Substitutions in a helical minibinder against caspase-10

The target was caspase-10 isoform X2 from Amniota, possibly a single domain of it. Its site spanned helices and loops, with several acidic side chains lying beside phenylalanines and leucines.

Target sequence: MSSRNQSWIFGPEDNGREKLRRRLLSIDSNLGDLEVQKLKFLCRDFVPHKKLEKASSALDIFDHLINEELLSEEDTFLLAELLYIMKQNSLLRHLGYTKEQVKGLLPTRKQVSPFRL

The starting design, a 71-residue minibinder with three helices: MSIKERLRNMIRQLILAIHRAARRASRGREKVQEAKPIQREVKRNKRMSEEELRRALRRLEAILEELEEDA

A model of the two together, with the target as the first chain:
């Protein structure tokens, strides 16, 4: 049952980068222009201004977050936090989070970390 | 939440703080690159001990302190 192209084609679900990209495409398709502008605003801390200006969709922003290792198959929390702030609860379920899970992991109002003092 | 889970969440939040501080610092890019191996090790090694997690946390805290002094 071997296939000469199974590893070349996106065969098994073990290809985490491809699986992540499919989920991100689905999320992007549910974000209109207003939501993309909100996402740009929230990502000013993580994405250079030039890239935000040039971004035509959420996918451009997601690609930058992936390149900075702030978004991966194993770690989607920053994206979940952004979606939570944007009140996109149905899209949180696309990532496997509830809004209660995300709320419980957010930092306190302290700007850095509660462990600091 | 367990102690290890709490430490892993603190490490995640510290990584985000490092990225925010790096935008204001002249050596910000260098410091983000210094943090990446630590971040990868924490993600890859699901069996890190509490002491190993605390050590990773202290290393990231030092990076953030250097960034804040550089900004």
């Amino acid at each position: 049952m071997s296939s000469r192209n199974q590893s070349w084609i996106f065969g098994p679900e073990d290809n985490g980068r491809e699986k992540l990209r499919r989920r991100l495409l689905s999320i992007d398709s549910n974000l209109g222009d207003l939501e993309v502008q909100k996402l740009k605003f929230l990502c000013r801390d993580f994405v250079p201004h030039k890239k935000l200006e040039k971004a035509s969709s959420a996918l451009d922003i997601f690609d930058h977050l992936i390149n900075e290792e702030l978004l991966s198959e194993e770690d989607t929390f920053l994206l979940a936090e952004l979606l939570y702030i944007m009140k996109q609860n149905s899209l949180l379920r696309h990532l496997g989070y509830t809004k209660e899970q995300v709320k419980g992991l957010l930092p306190t109002r302290k700007q850095v970390s509660p462990f600091r003092l | 939440m367990s102690i290890k889970e709490r430490l892993r969440n603190m490490i995640r939040q510290l990584i985000l703080a490092i990225h925010r501080a790096a935008r204001r610092a002249s050596r910000g890019r260098e410091k983000v690159q210094e943090a990446k191996p630590i971040q990868r090790e924490v993600k890859r090694n699901k069996r890190m001990s509490e002491e190993e997690l605390r050590r990773a946390l202290r290393r990231l805290e030092a990076i953030l302190e250097e960034l804040e002094e550089d900004a």

Nothing was measured experimentally; all structures and binding effects were computational predictions. Each variant carried one substitution in the binder and was compared with the template, meaning the best design up to that point, initially the starting design.

Arg12Val, in the first helix, underperformed by a wide margin in silico. The arginine had rested against the target's Phe77, whereas with valine the binder could not be placed reliably. A short, branched side chain may have lacked the reach needed here.

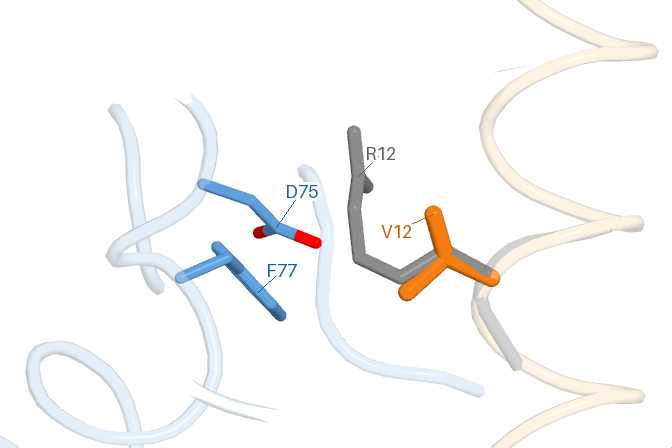
Arg12Val laid onto the template's pose near target Asp75 and Phe77, with the old side chain gray, the new one orange and target residues blue. These views use one predicted model apiece and draw its polar contacts as dashes; some don't hold up in repeat predictions, and the text doesn't count them.

With Val32Leu, in the second helix, predicted binding was reduced. Both side chains only grazed the target's Glu68. Binder Gln39 and Lys43 gained contacts with target Glu69, so the contacts did not explain the decline.

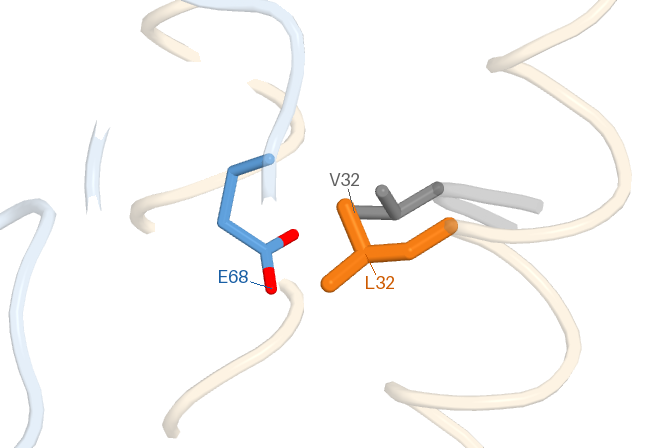
Val32Leu beside target Glu68.

Arg20Gly, in the first helix, left predicted binding essentially unchanged. Arginine had lain against the target's Asp45, while glycine scarcely reached Asp45 or Phe46. The binder shifted, bringing its Gln13 against target Val112 and its Lys36 against target Glu68, which may have offset the loss. The template was kept.

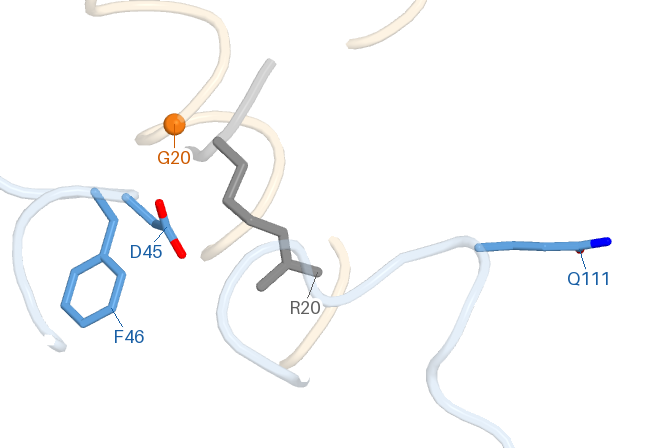
Arg20Gly with target Asp45, Phe46 and Gln111.

Arg40His, in the second helix, made the modelled interface deteriorate. Arginine's salt bridge with the target's Glu69 gave way to a hydrogen bond and packing against the same residue. In this template, the smaller, mostly neutral ring apparently did not make up for the lost ion pair.

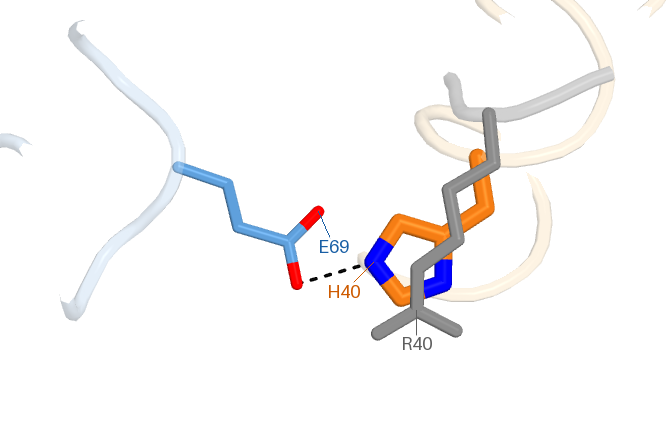
Arg40His beside target Glu69.

Glu61Leu, in the third helix, underperformed in silico. Glutamate had packed against the target's Phe115, but leucine only brushed Phe115 and Arg116. Leucine might seem the natural partner for an aromatic ring, yet greater hydrophobicity probably counted for little without close contact.

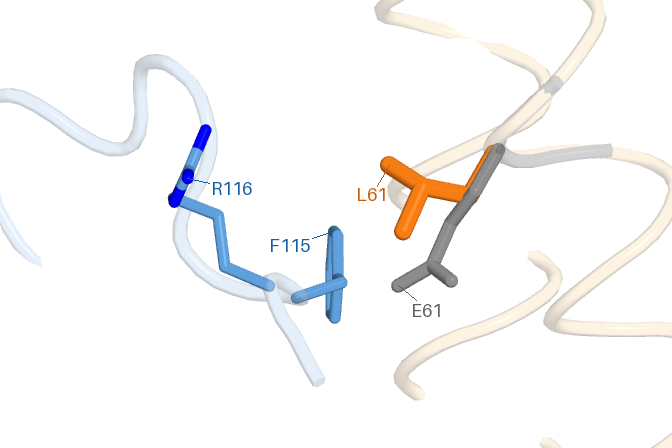
Glu61Leu with target Phe115 and Arg116.

Ile15Tyr, in the first helix, greatly improved predicted binding. Isoleucine had hardly reached the target's Leu70. Tyrosine packed against both Glu69 and Leu70 and hydrogen-bonded to the backbone of Glu68, suggesting that a long ring with a polar tip suited this partly greasy, partly polar spot.

Elsewhere, binder Lys36 gained a hydrogen bond to the target's Asn67 backbone and packing on its Glu68, and binder Arg40 settled against Glu69. Binder Asn9 lost its hydrogen bond to the backbone of target Leu105. This variant became the template.

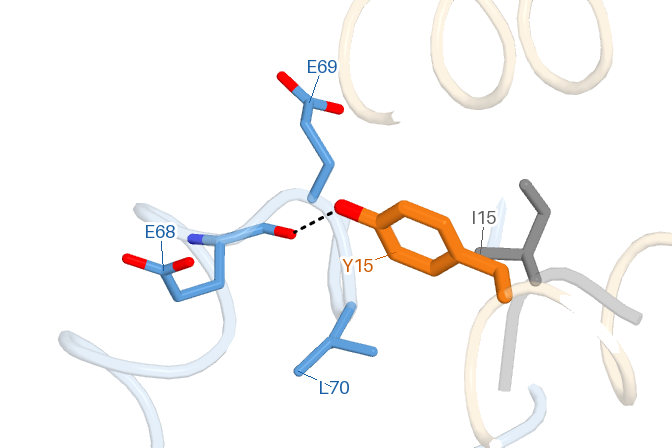
Ile15Tyr with target Glu68, Glu69 and Leu70.

After Ser26Pro, in the loop following the first helix, the modelled interface was about as good as before. Neither residue made a lasting contact with the target, and the loop seemed to accommodate proline's rigid backbone. The substitution was not retained.

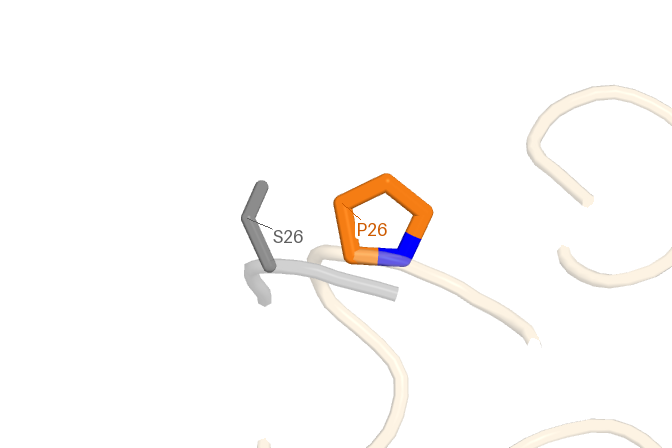
Ser26Pro, with no target residue close enough to be drawn.

Arg12Lys, in the first helix, sharply reduced predicted binding. Lysine still lay against the target's Phe77, but the binder shifted. Positive charge was evidently not enough. Arginine's broad, flat guanidinium group can lie against an aromatic ring while donating several hydrogen bonds, a combination that lysine probably could not reproduce.

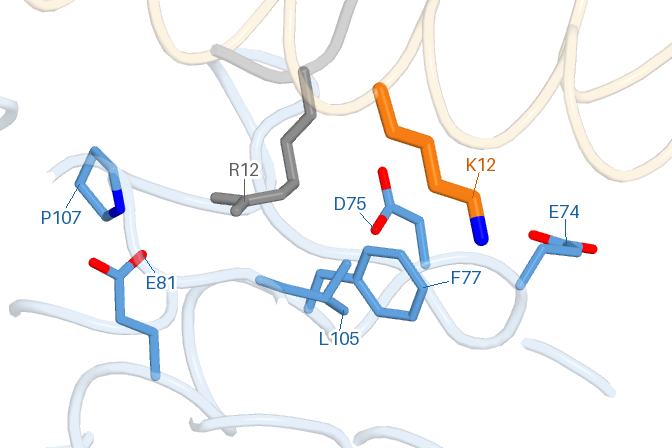
Arg12Lys with target Phe77 and surrounding residues, including Glu74, Asp75 and Glu81.

With Arg23Pro, late in the first helix, the modelled interface deteriorated. Arginine had packed against the target's Asp45, which proline only skimmed. The binder moved, and its Arg20 lost a salt bridge that it made with Asp45 in this template. Proline lacks a backbone amide hydrogen, so a disturbed helix may have compounded the loss of the long side chain.

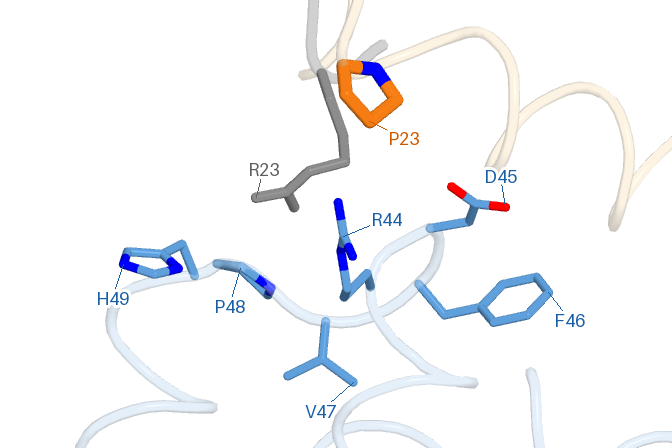
Arg23Pro beside the target stretch from Arg44 to His49.

Arg12Glu, in the first helix, underperformed badly in silico. In place of the arginine contact with target Phe77, there was no dependable binding arrangement at all. Repulsion from nearby target carboxylates was plausible, but the valine and lysine results pointed to a broader need for arginine's shape and charge together.

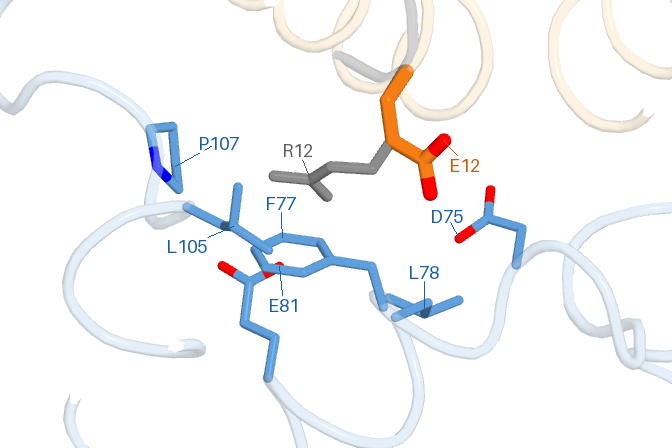
Arg12Glu laid onto the template's pose near target Asp75, Phe77, Leu78 and Glu81.

For His19Ile, in the first helix, predicted binding was much reduced. Histidine had touched the target's Phe46, Glu68 and Leu70 at once, while isoleucine kept only Phe46. A flat, polar ring seemed to span this mixed surface better than a branched hydrocarbon.

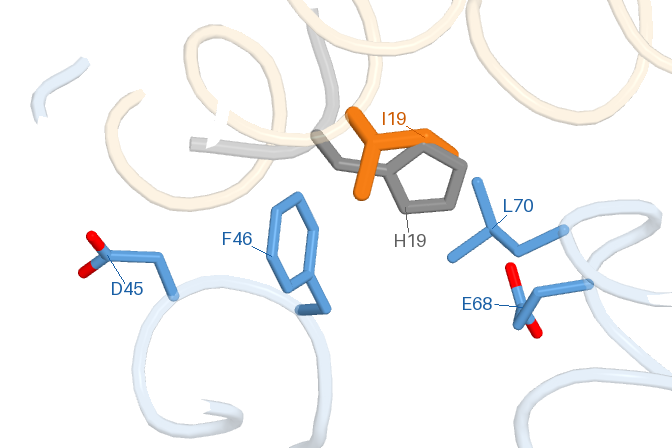
His19Ile with target Asp45, Phe46, Glu68 and Leu70.

Lys43Asn, in the second helix, outperformed the template in silico. Lysine had packed against the target's Asp75 and formed a salt bridge with it, whereas asparagine hydrogen-bonded to Glu69. Exposed salt bridges often contribute little, and a shorter amide may have cost less to hold in place than a flexible lysine. Asn43 joined Tyr15 in the template.

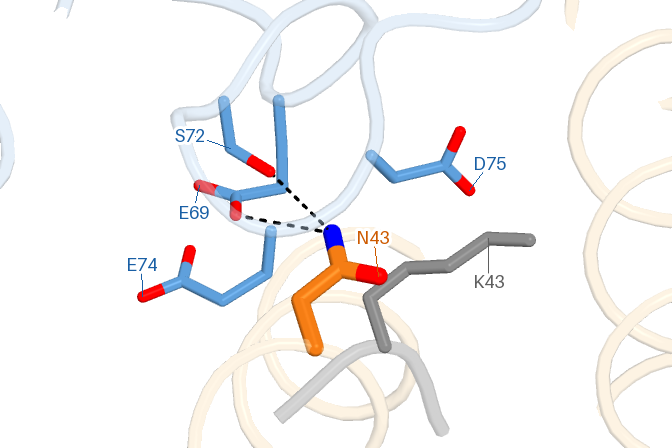
Lys43Asn with target Glu69, Ser72, Glu74 and Asp75.

Leu16Ile, in the first helix, made no real difference to predicted binding. Both isomers packed against the target's Phe46 and Leu78, so this hydrophobic patch appeared to accept either branching pattern. Leucine stayed.

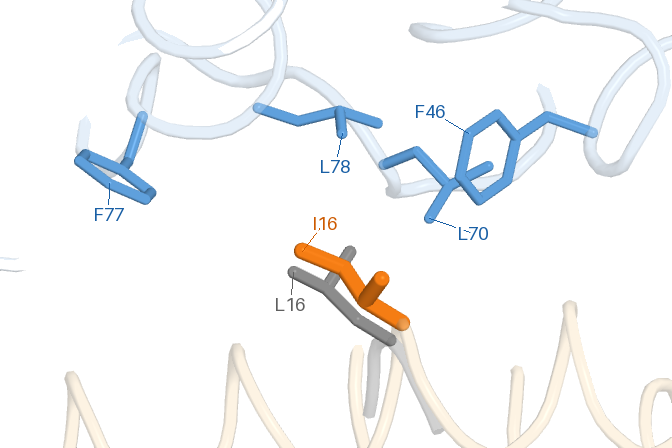
Leu16Ile with target Phe46, Leu70, Phe77 and Leu78.

With Gln13Asp, in the first helix, predicted binding held roughly steady. Glutamine had rested on the target's Pro107, but the shorter aspartate found no consistent partner, and binder Glu61 also lost its contact with target Phe115. Those two contacts seemed to contribute little in this template, which was left as it was.

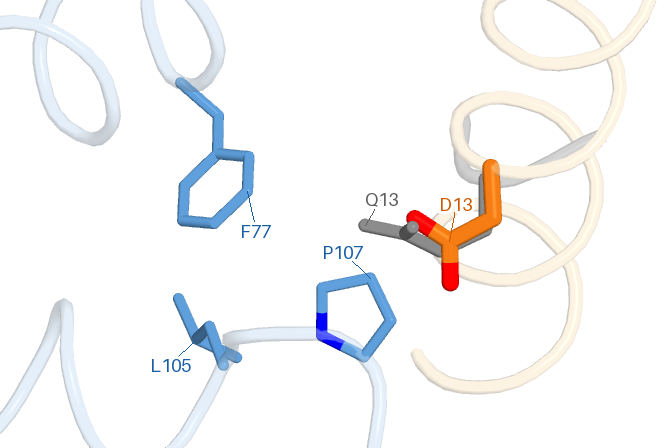
Gln13Asp with target Phe77, Leu105 and Pro107.

His19Arg, in the first helix, caused the modelled interface to deteriorate severely. Histidine's packing on the target's Phe46 and Leu70 was exchanged for a salt bridge with Glu68 and a hydrogen bond to its backbone. The binder shifted, losing the contact of its Gln13 with target Pro107, the salt bridge from its Arg29 to Glu68 and the hydrogen bond from its Lys36 to the Asn67 backbone. As with isoleucine, the likely problem was losing a ring that fitted between Phe46 and Leu70, and an attractive charge pair did not compensate.

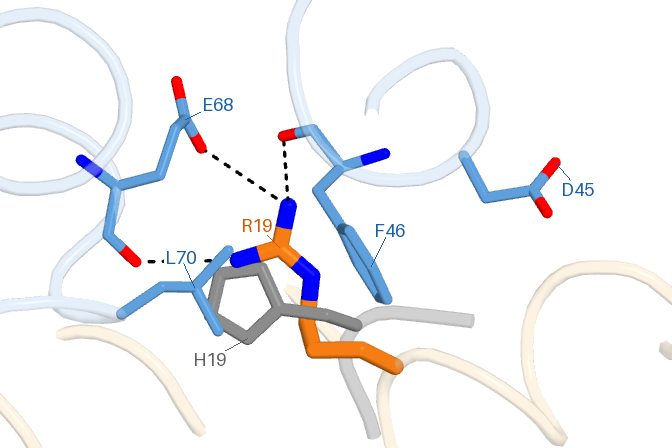
His19Arg with target Asp45, Phe46, Glu68 and Leu70.

Tyr15Leu, in the first helix, reduced predicted binding. Leucine preserved the packing on the target's Glu69 and Leu70 but could not hydrogen-bond to the Glu68 backbone. Binder His19 took up that bond while losing its contact with target Phe46. Binder Gln13 also left target Pro107, and Arg20 lost its salt bridge to target Asp45. Together with the original isoleucine, this suggested that tyrosine's ring and hydroxyl offered more than aliphatic bulk could.

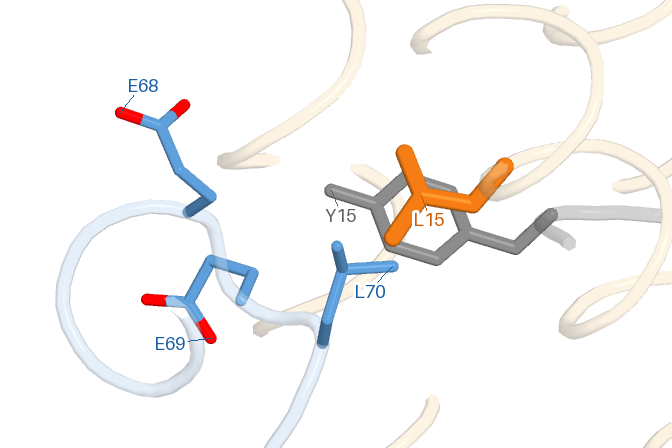
Tyr15Leu with target Glu68, Glu69 and Leu70.

With Arg40Tyr, in the second helix, the modelled interface improved. Arginine had both packed against the target's Glu69 and formed a salt bridge with it, and tyrosine kept only the packing, so the contacts alone did not account for the gain. Its large ring may have covered the glutamate better than the histidine tried earlier. The template had also acquired Tyr15 and Asn43 since then, both touching Glu69, which may have made the salt bridge dispensable. Tyr40 was carried forward.

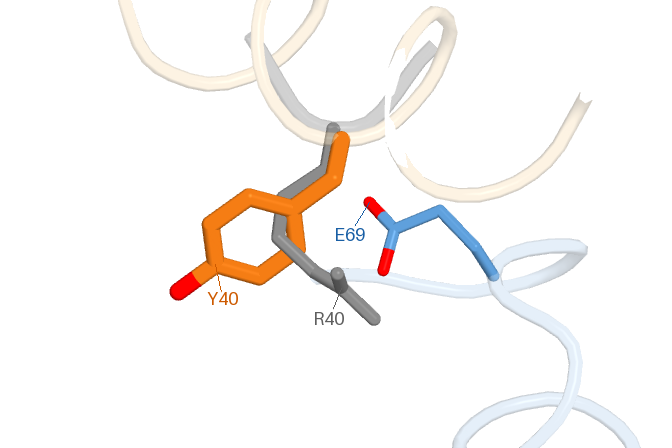
Arg40Tyr beside target Glu69.

Leu64Ala, in the third helix, performed on a par with the template in silico. Leucine had made no persistent target contact, while alanine packed against the target's Phe115. The smaller side chain may have let that ring approach, but without evident benefit, and it was not adopted.

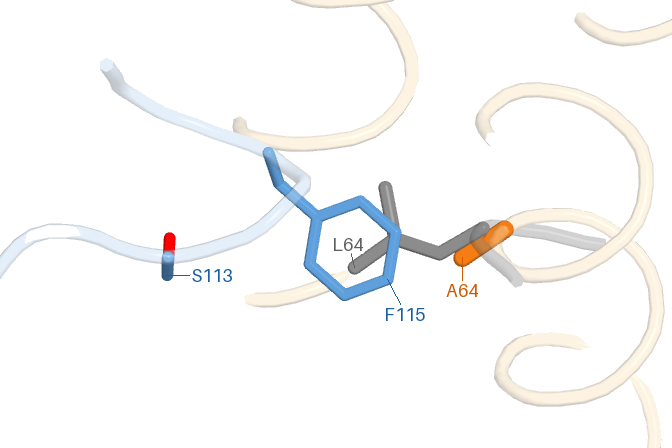
Leu64Ala with target Ser113 and Phe115.

Glu68Gly, near the end of the binder's third helix, left predicted binding about the same. Neither residue engaged the target consistently, and glycine's flexibility probably mattered little so close to the terminus. The template kept its glutamate.

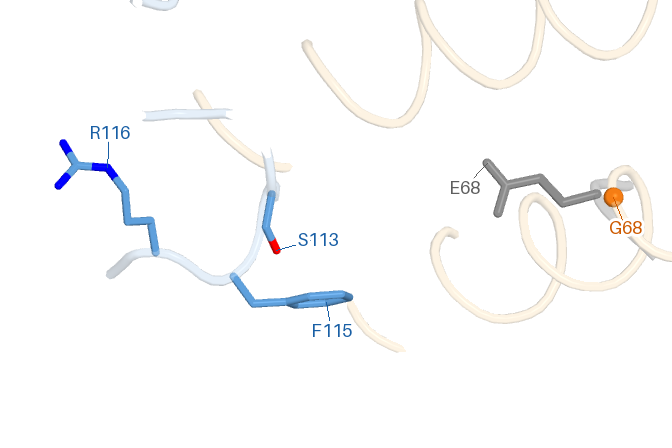
Binder Glu68Gly with target Ser113, Phe115 and Arg116.

The best design overall combined Ile15Tyr, Lys43Asn and Arg40Tyr. It far outperformed the starting design in silico, and its interface was predicted with confidence.

Final sequence: MSIKERLRNMIRQLYLAIHRAARRASRGREKVQEAKPIQYEVNRNKRMSEEELRRALRRLEAILEELEEDA

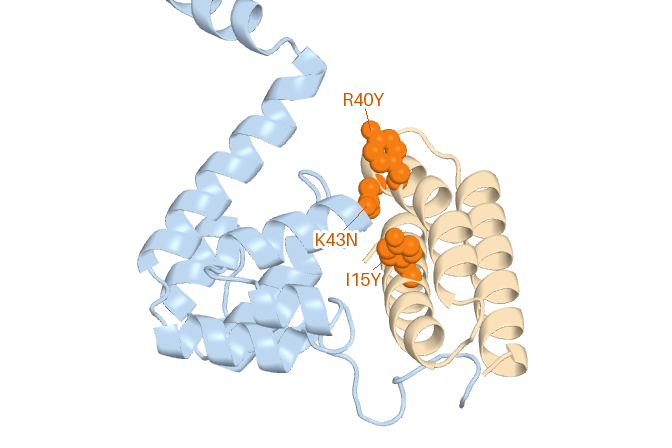
The whole final complex, with the target pale blue, the binder pale orange and side chains that differ from the start shown as orange spheres.

For this target, the predictions favored a first helix anchored by three residues. Arg12 lay against target Phe77 and, in the final model, formed a salt bridge with Asp75. Tyr15 covered target Glu69 and Leu70 while hydrogen-bonding to the Glu68 backbone, and His19 spanned target Phe46, Glu68 and Leu70. Among these, position 16 accepted either leucine or isoleucine against target Phe46 and Leu78. Binder Arg20 and Arg23 met target Asp45, although Arg20 was replaceable in the starting design.

On the second helix, the predictions favored neutral residues around target Glu69, namely tyrosine for packing at 40 and asparagine for a hydrogen bond at 43. Positive charges on the binder flanked them in the final model, with Arg29 and Lys36 at target Glu68, Arg44 at Glu69 and Glu73, and Lys46 at Glu74, though none was varied. Binder positions 13, 26, 64 and 68 tolerated the substitutions tried.

The predictions argued against replacing Arg12, even with lysine, or His19, and against aliphatic residues at 15, proline at 23, histidine at 40 and leucine at 32 or 61. Acidic as the site was, they favored side chains that fitted its shape over simply adding positive charge.